# Side-chain edits to a minibinder against a bacterial esterase

A phenylalanine on a helix, beside an accessible β-strand, distinguishes this site on a bacterial esterase. A 74-residue minibinder was modelled against it. Both the structures and the effects on binding described here were computational judgements, not measurements.

Target sequence: MNNKRDVMVWLPPGYDSNRYRRYPVLYAHDGQNLFDPQTAYIGVDWQIGKTAEALIQQKRVKPFIIVGLYNTPARQEEYTPIHGRSYAEFIIREVMPFIDHQYRTAQGRMKTGVLGSSLGGLISFYMAWWYPEYFSMAGCLSASWMWQGARVFKDIAPLMKPRQNMKIYMDHGSEGVEGNNAAIFYKMRNTLVAKGFALGKDLEYFYGVGDRHDEASWARRVWRPLEFFFGTAH

Starting binder: MPLSFLELSDPDARVRLRVVIRVRRGGTPVARVRFFLRDLDAAEARAEVEDLVEEYRRNGTEIEEVRAILLLPP

The two are predicted to dock like this:
């Protein structure tokens, strides 16, 4: 682990004026890329704060808090089984208690999700699988299911769905590396169905025609997992 | 339980530091929280708070609130 770890805490509209309200929390990886093009790796951010604000104001989602965890030079180790358990334990043991103490969170697994893209999508999946007592929602945008010979399939082969009330969102684009590797996304979708997820209910799958493995594409799609996790139409 | 900087008068005292800088983006509050994964003495803790504040000042961002949260080491 790095000697320092930064997070960004995005608070929803009405947070300061609704002093009794408590909010679900989404822990999102690659926090540098989420809120501001000036912090984003290639100068293009997800606009996740603007998207969340719009959805809340339109009453399409209930208000929630976003905690964006900045990545470090150890990103590949932390976002995979190499050091992913240590990274998840840091979030669970250090970040979550701090956030719960400092902000008005609605606590418990049913109010807590993880989300990311690429390797961040992969670790979001693993975190929900390893720590279902802490996370009930995983957003896996363009997830790197192919990492180390698609090791994820071997890792979950003897396992079933960890908990009955768990939601997984997954997607991919049609262009570039994601188009060239489309079969692995179909395989993961079908694997999750075989393990007890119901497509269209607690598993959402989206194919982004024209989308690429990039922040602009993820910004266009991020409303989808937000609506799936926090939608007002229950 | 958090401590104040007044409680760090002992130069050898060690703390687990958390720094919170709150700003607004389009009227929405956003906070940057820095977690330190090692214990710090008083001089190190003060320097780390000042460094992060200065980063925001250099970028021209108006700071709404700065908090230094000092925890006893485990």
């Amino acid at each position: 682990m790095n000697n320092k770890r930064d997070v960004m805490v995005w608070l929803p509209p009405g947070y300061d004026s609704n002093r009794y309200r408590r909010y679900p929390v989404l822990y999102a990886h690659d926090g540098q890329n989420l809120f501001d093009p000036q912090t984003a790796y290639i100068g293009v951010d997800w606009q996740i704060g603007k998207t969340a604000e719009a959805l809340i104001q339109q009453k399409r989602v209930k208000p929630f808090i976003i905690v964006g965890l900045y990545n470090t030079p150890a990103r590949q180790e932390e976002y995979t089984p190499i050091h992913g358990r240590s990274y998840a334990e840091f979030i669970i043991r250090e970040v979550m208690p701090f956030i719960d103490h400092q902000y008005r969170t609605a606590q418990g697994r049913m109010k807590t999700g993880v989300l990311g893209s690429s390797l961040g999508g992969l670790i979001s999946f693993y975190m929900a699988w390893w720590y279902p007592e802490y996370f009930s929602m995983a957003g896996c945008l363009s997830a790197s299911w192919m990492w180390q010979g698609a090791r994820v399939f071997k890792d979950i082969a003897p396992l079933m769905k960890p908990r009955q009330n768990m939601k997984i969102y997954m997607d991919h684009g049609s262009e570039g590396v994601e188009g060239n590797n489309a079969a692995i996304f179909y395989k993961m979708r079908n694997t999750l169905v075989a393990k007890g997820f119901a497509l269209g209910k607690d598993l959402e799958y989206f194919y982004g025609v024209g989308d690429r493995h990039d922040e602009a594409s993820w910004a266009r799609r991020v409303w989808r997992p937000l609506e799936f996790f926090f939608g007002t139409a229950h | 339980m958090p401590l104040s900087f007044l409680e760090l008068s002992d130069p050898d005292a060690r703390v687990r530091l958390r720094v919170v800088i709150r700003v607004r983006r389009g009227g929405t509050p956003v906070a940057r929280v820095r977690f330190f994964l090692r214990d710090l003495d008083a001089a190190e803790a003060r320097a780390e708070v000042e460094d992060l504040v200065e980063e925001y000042r250099r970028n021209g961002t108006e700071i709404e609130e700065v908090r230094a949260i000092l925890l006893l080491p485990p």

The binder's second strand and the following loop paired, backbone to backbone, with target residues N3 to L11, while binder R18, V20, V33, F35 and I69 surrounded the phenylalanine, F98. Each mutant was made from the best design so far, called the reference, and its edits were kept only if it ranked higher. Below, edited residues are the binder's and their contact partners are the target's.

## 1. R16N/L37Y

R16 grazed target E94, and L37 lay against M1, N3 and F90. In the R16N/L37Y variant, predicted recognition of the target was intact. N16 made no steady contact, while Y37 spread over N2 to R5 and F90 and hydrogen-bonded to R5. The broader contact brought no net benefit, and the starting design remained the reference.

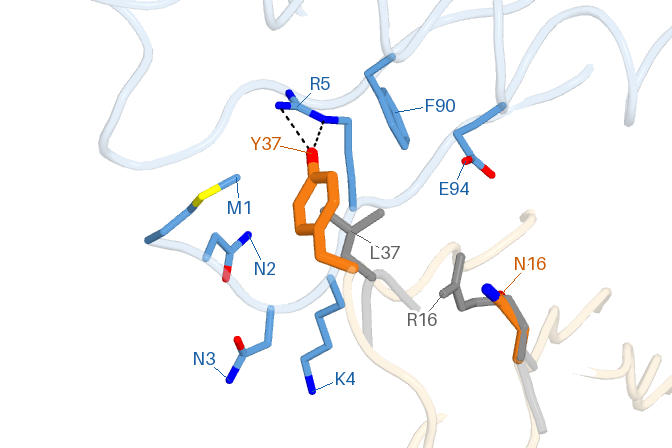
L37Y and R16N near target N3, R5, F90 and E94, with old side chains gray, new ones orange and target residues blue. These views use one predicted model apiece and draw its polar contacts as dashes; the text follows the consensus of the predictions, so the two can differ.

## 2. R25K/F35Y

R25 formed a salt bridge with target D36, and binder F35 sat among V7, F90, V95 and F98. Our model estimated that R25K/F35Y diminished binding. K25 kept the bridge, whereas Y35 lost F90. A hydroxyl may be poorly accommodated in this nonpolar patch, although neither edit was tested alone.

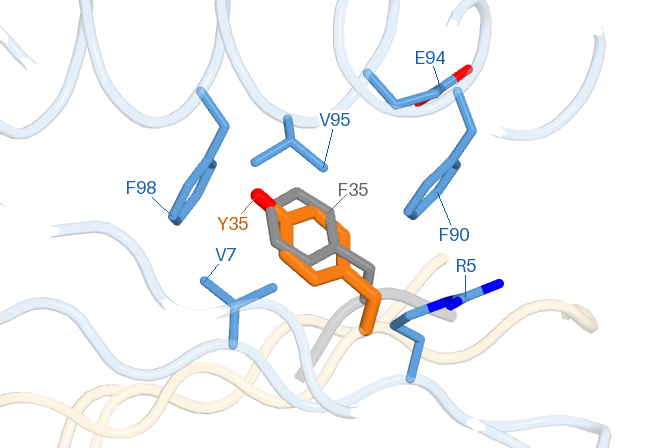
F35Y among target V7, F90, V95 and F98.

## 3. R25H/F35Y/R67P

R25 paired with target D36, binder F35 occupied the nonpolar patch, and R67 hydrogen-bonded to Q102. For this mutant, modelled binding deteriorated sharply. The binder could not be placed reliably. Proline lacks a backbone amide hydrogen and may have disrupted the third strand, adding to any cost of the other edits.

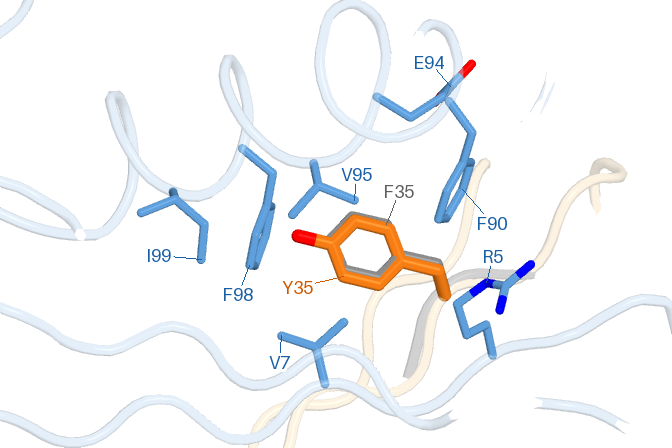
F35Y with target V7, V95, F98 and I99.

## 4. R22N/T28Y

R22 formed a salt bridge with target D16, and T28 rested on W10. In the R22N/T28Y variant, recognition was predicted to be about the same. N22 only brushed Y103, and Y28 lay against target F35, D36 and K50. Either the bridge was dispensable or the new packing offset its loss.

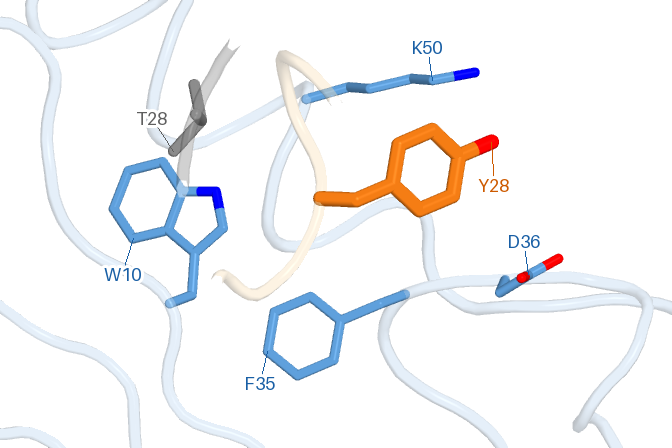
T28Y near target W10, F35, D36 and K50, with the old binder overlaid on the new pose.

## 5. A31E/F36I

A31 paired with the backbone of target V9, and F36 leaned on K4. Our model estimated that A31E/F36I boosted binding, and this mutant became the reference. E31 kept the pairing and added packing and a hydrogen bond with Y103, while I36 still touched K4. Glutamate can reach a tyrosine hydroxyl that alanine cannot, and β-branched isoleucine suits a strand, so either edit could have contributed.

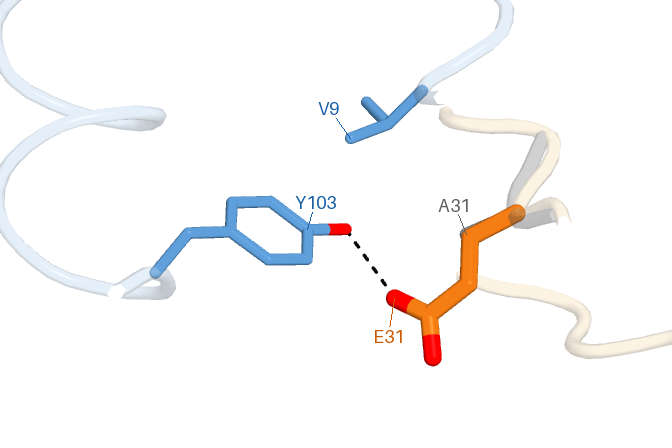
A31E beside target V9 and Y103.

## 6. V33F/I36L

V33 touched target V7 and F98, and I36 touched K4. For the V33F/I36L variant, computed binding deteriorated greatly. F33 additionally reached V9, I99 and Y103, and L36 stayed on K4. Despite its added contacts, the ring may have crowded the space between strand and helix; leucine also favors strands less than isoleucine does.

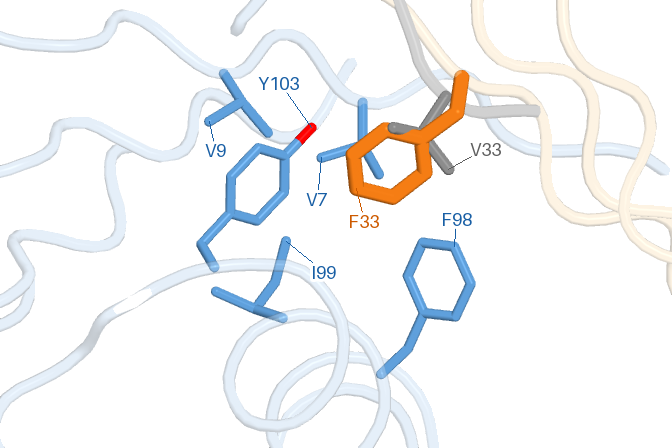
V33F among target V7, V9, F98, I99 and Y103.

## 7. R18H/R32E

R18 bridged to target E94 and lay on F98; R32 bridged to D6 and touched M8 and Y70. In this mutant, predicted recognition was far poorer. No dependable arrangement of the complex emerged. Both edits removed a positive charge facing an acidic residue, and E32 would plausibly repel D6.

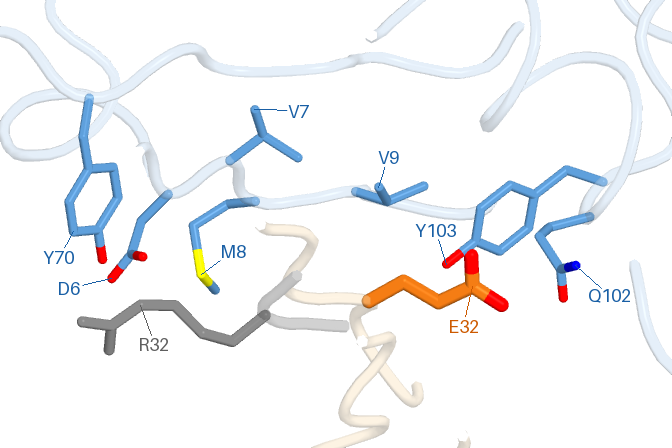
R32E, overlaid on the reference pose, near target D6, M8 and Y70.

## 8. R22K/R32F/F35N

R22 and R32 paired with target D16 and D6, respectively, and binder F35 contacted R5, V7, V95 and F98. Our model estimated that these edits severely diminished binding. The binder's position became uncertain, perhaps because it had lost both the charge facing D6 and the ring covering the nonpolar patch.

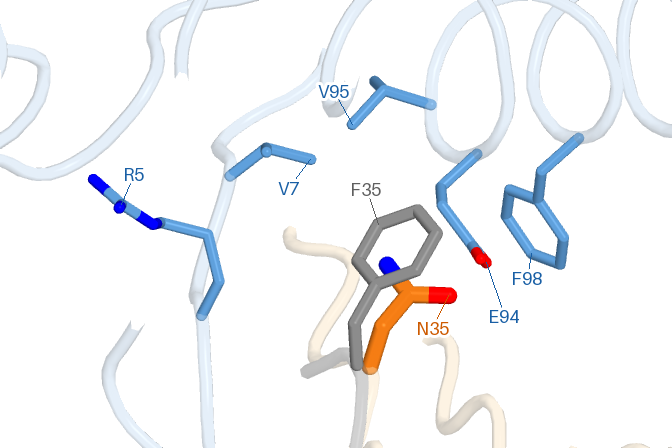
F35N, overlaid on the reference pose, near target V7, V95 and F98.

## 9. R22Y/R38K/R67K

R22 bridged to target D16, R38 grazed N3, and R67 hydrogen-bonded to Q102. For this mutant, binding was predicted to deteriorate markedly. Y22 had no stable partner, the lysines made only glancing contacts, and binder R24 also lost its bridge to D16. Since mutant 4 tolerated replacing R22, the wider loss of polar contacts seemed the likelier cause.

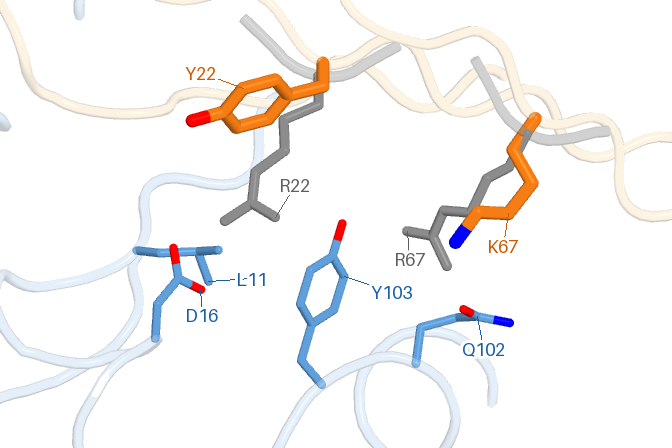
R22Y and R67K near target L11, D16, Q102 and Y103.

## 10. R18V/R32K/R67F

The three arginines engaged target E94, D6 and Q102, respectively. In this variant, modelled recognition was much poorer. K32 preserved its contacts, but V18 and F67 merely rested on F98 and Q102, and binder R24 lost D16. Nonpolar packing apparently could not replace the salt bridges and hydrogen bond.

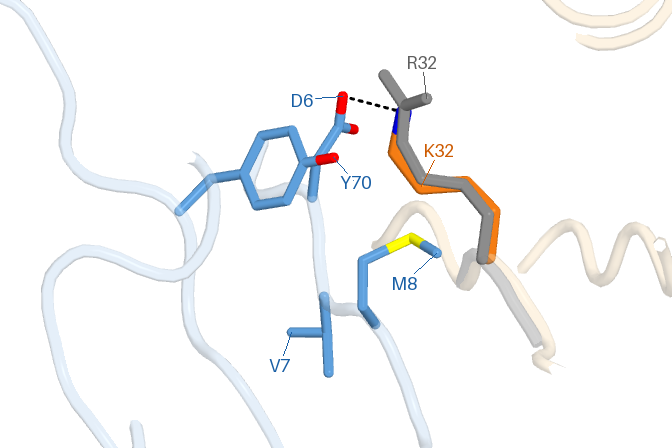
R32K beside target D6, V7, M8 and Y70.

## 11. V20W/T28Y/L37Q

V20 skimmed target F98 and Y103, T28 engaged W10 and E53, and L37 touched N3, K4 and F90. Our model estimated that the combination diminished binding. W20 hydrogen-bonded to Y103 and Q37 to E94, but Y28 made little contact, and the bridges to D16 and backbone pairing with L11 disappeared. The larger rings may have displaced that end of the interface.

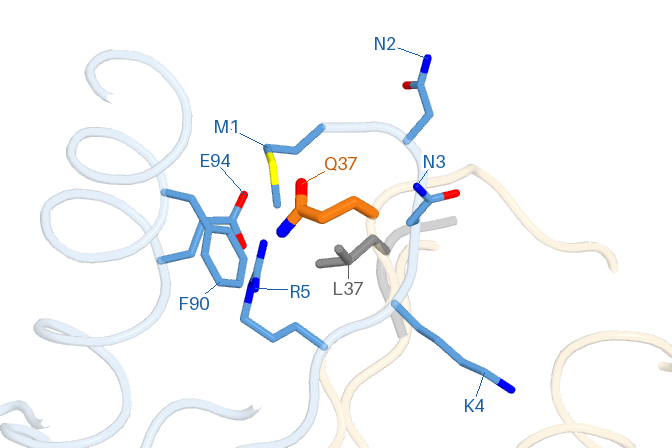
L37Q near target M1, N2, N3, F90 and E94.

## 12. R25Q/R32K/V33T

R25 and R32 bridged to target D36 and D6, and V33 touched V7 and F98. For this mutant, expected binding deteriorated steeply. K32 kept its bridge, but Q25 did not, and T33 lost side-chain contact with V7. Removing a charge and placing a hydroxyl in nonpolar surroundings were plausible costs, though lysine could not be cleared of a role.

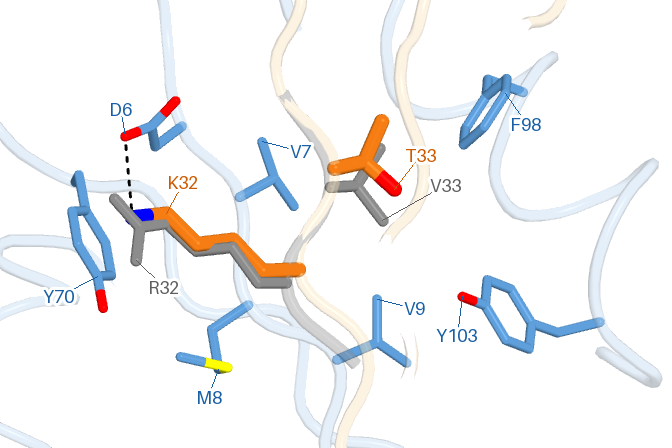
R32K and V33T near target D6, V7, M8, Y70 and F98.

## 13. R22H/F35W

R22 paired with target D16, and binder F35 covered V7, V95 and F98. In the R22H/F35W variant, predicted recognition was far poorer. H22 had no lasting partner, while W35 kept the old contacts and added F90. The contacts did not explain so large a decline, though tryptophan may have fitted awkwardly.

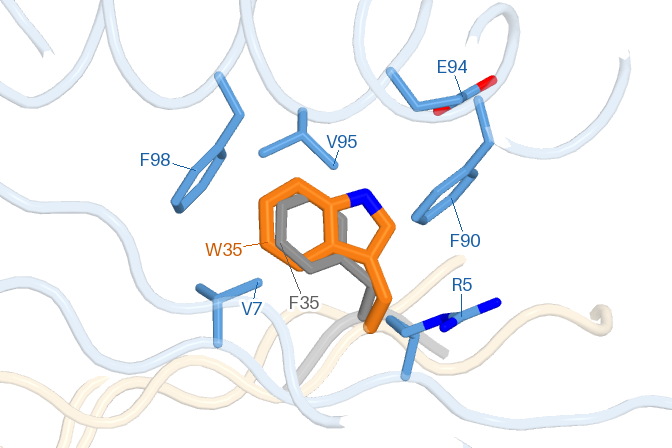
F35W among target V7, F90, V95 and F98.

## 14. F35L/I36W/R38T

Binder F35 filled the nonpolar patch, I36 lay on target K4, and R38 brushed N3. Our model estimated that these edits diminished binding. W36 and T38 kept similar contacts, but L35 packed only against V7, and binder R24 and R25 lost their salt bridges. Leucine was probably too small to reach the helix.

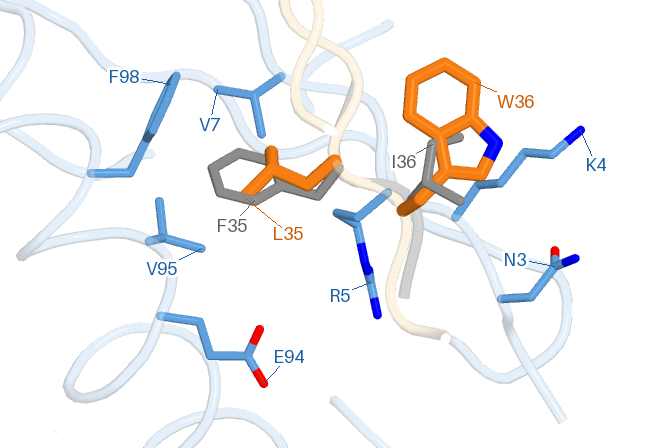
F35L and I36W near target K4, V7, V95 and F98.

## 15. V20R/L37Q

V20 lightly touched target F98 and Y103, and L37 contacted N3, K4 and F90. For the V20R/L37Q variant, computed binding deteriorated. R20 hydrogen-bonded to Q102 and Y103, while binder R67 lost its bond to Q102 and Q37 lost K4. The arginines may have competed for one partner, although L37Q could also have been responsible.

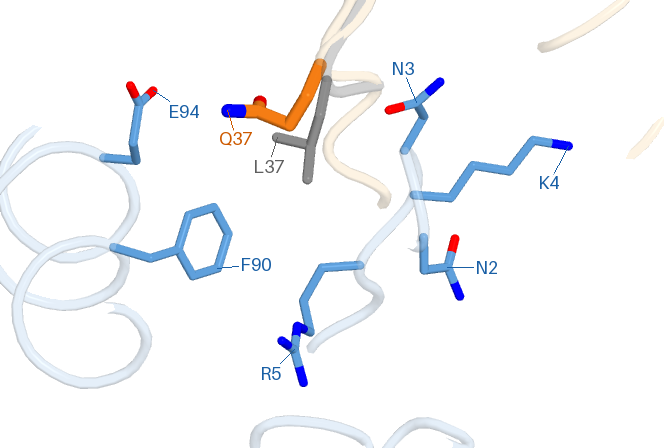
L37Q near target N3, K4, F90 and E94.

## 16. V30Y/V33M

V30 rested on target M8, and V33 on V7 and F98. In this mutant, recognition was predicted to be much poorer. Y30 added target W10 and F35, while M33 exchanged packing on V7 for V9, I99 and Y103. Binder R24 lost D16 and the backbone bond to L11 vanished, suggesting that the extra bulk disturbed the strand pairing.

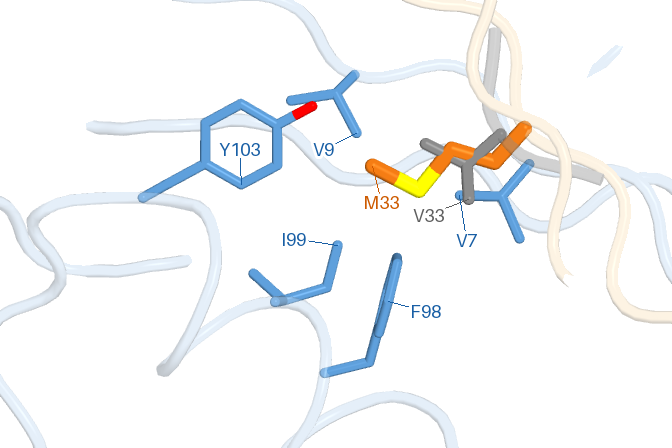
V33M among target V7, V9, F98, I99 and Y103.

## 17. P29A/V33I

P29 paired with and lay against target L11, and V33 touched V7 and F98. Our model estimated that P29A/V33I left binding essentially unchanged. A29 kept only the backbone bond, and I33 packed against V9, F98 and Y103. Isoleucine was perhaps tolerated because, unlike phenylalanine, methionine or threonine, it is both nonpolar and β-branched.

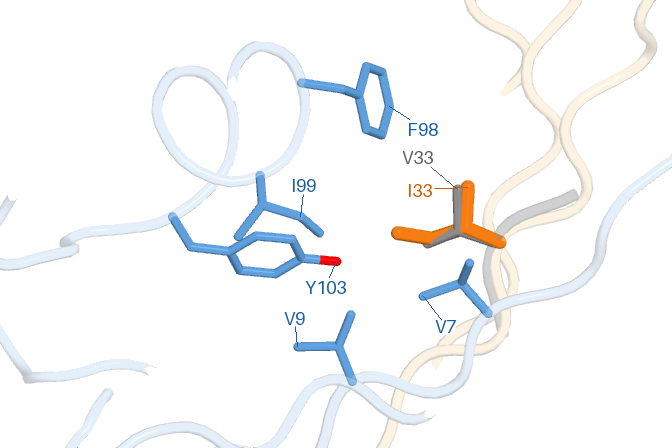
V33I among target V7, V9, F98 and Y103.

## 18. P29I/V30I/L37N

P29 touched target L11, V30 touched M8, and L37 touched N3, K4 and F90. For this mutant, binding was predicted to improve, and it became the reference. I29 retained L11, I30 added target F35, N37 hydrogen-bonded to E94, and binder T28 gained packing on P13 and E53. The isoleucines may have firmed up the strand, but no edit was isolated, and a bond to E94 had also appeared in the poorer mutant 11.

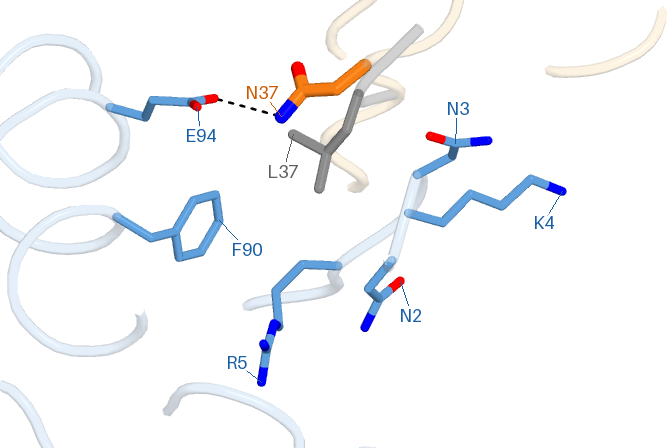
L37N near target N3, K4, F90 and E94.

## The resulting design and the site's preferences

The best design combined A31E/F36I with P29I/V30I/L37N. Its predicted binding far exceeded that of the start, and its interface was modelled with confidence.

Final binder: MPLSFLELSDPDARVRLRVVIRVRRGGTIIERVRFINRDLDAAEARAEVEDLVEEYRRNGTEIEEVRAILLLPP

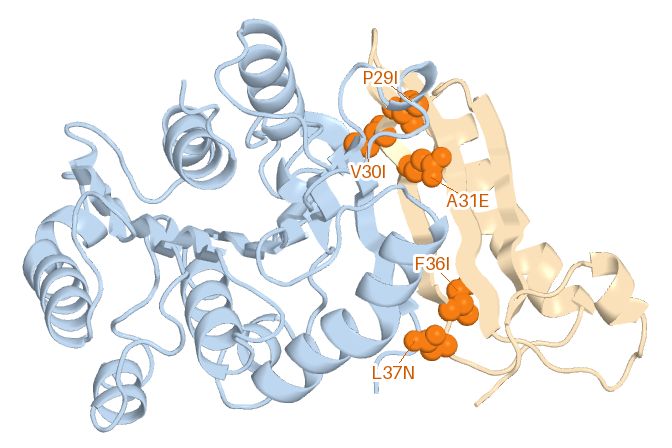
The final complex, with the target pale blue, the binder pale orange and side chains that differ from the start as orange spheres.

The predictions favored a binder whose positions 29, 31, 33, 35 and 37 paired with the backbone of target L11, V9, V7, R5 and N3. Against V7 and F98, they preferred valine or isoleucine at 33 and phenylalanine at 35. Isoleucines at 29, 30 and 36, glutamate at 31 facing Y103 and asparagine at 37 facing E94 were favored as parts of combinations.

Around this core, the predictions favored keeping binder arginines 18, 24, 25 and 32 opposite target E94, D16, D36 and D6, and R67 opposite Q102. They disfavored mutants with bulky or polar residues at 33, any tested replacement at 32 or 35, or proline at 67, although each came with other edits. Additional contacts did not by themselves predict stronger binding, particularly when strand pairing or salt bridges were lost.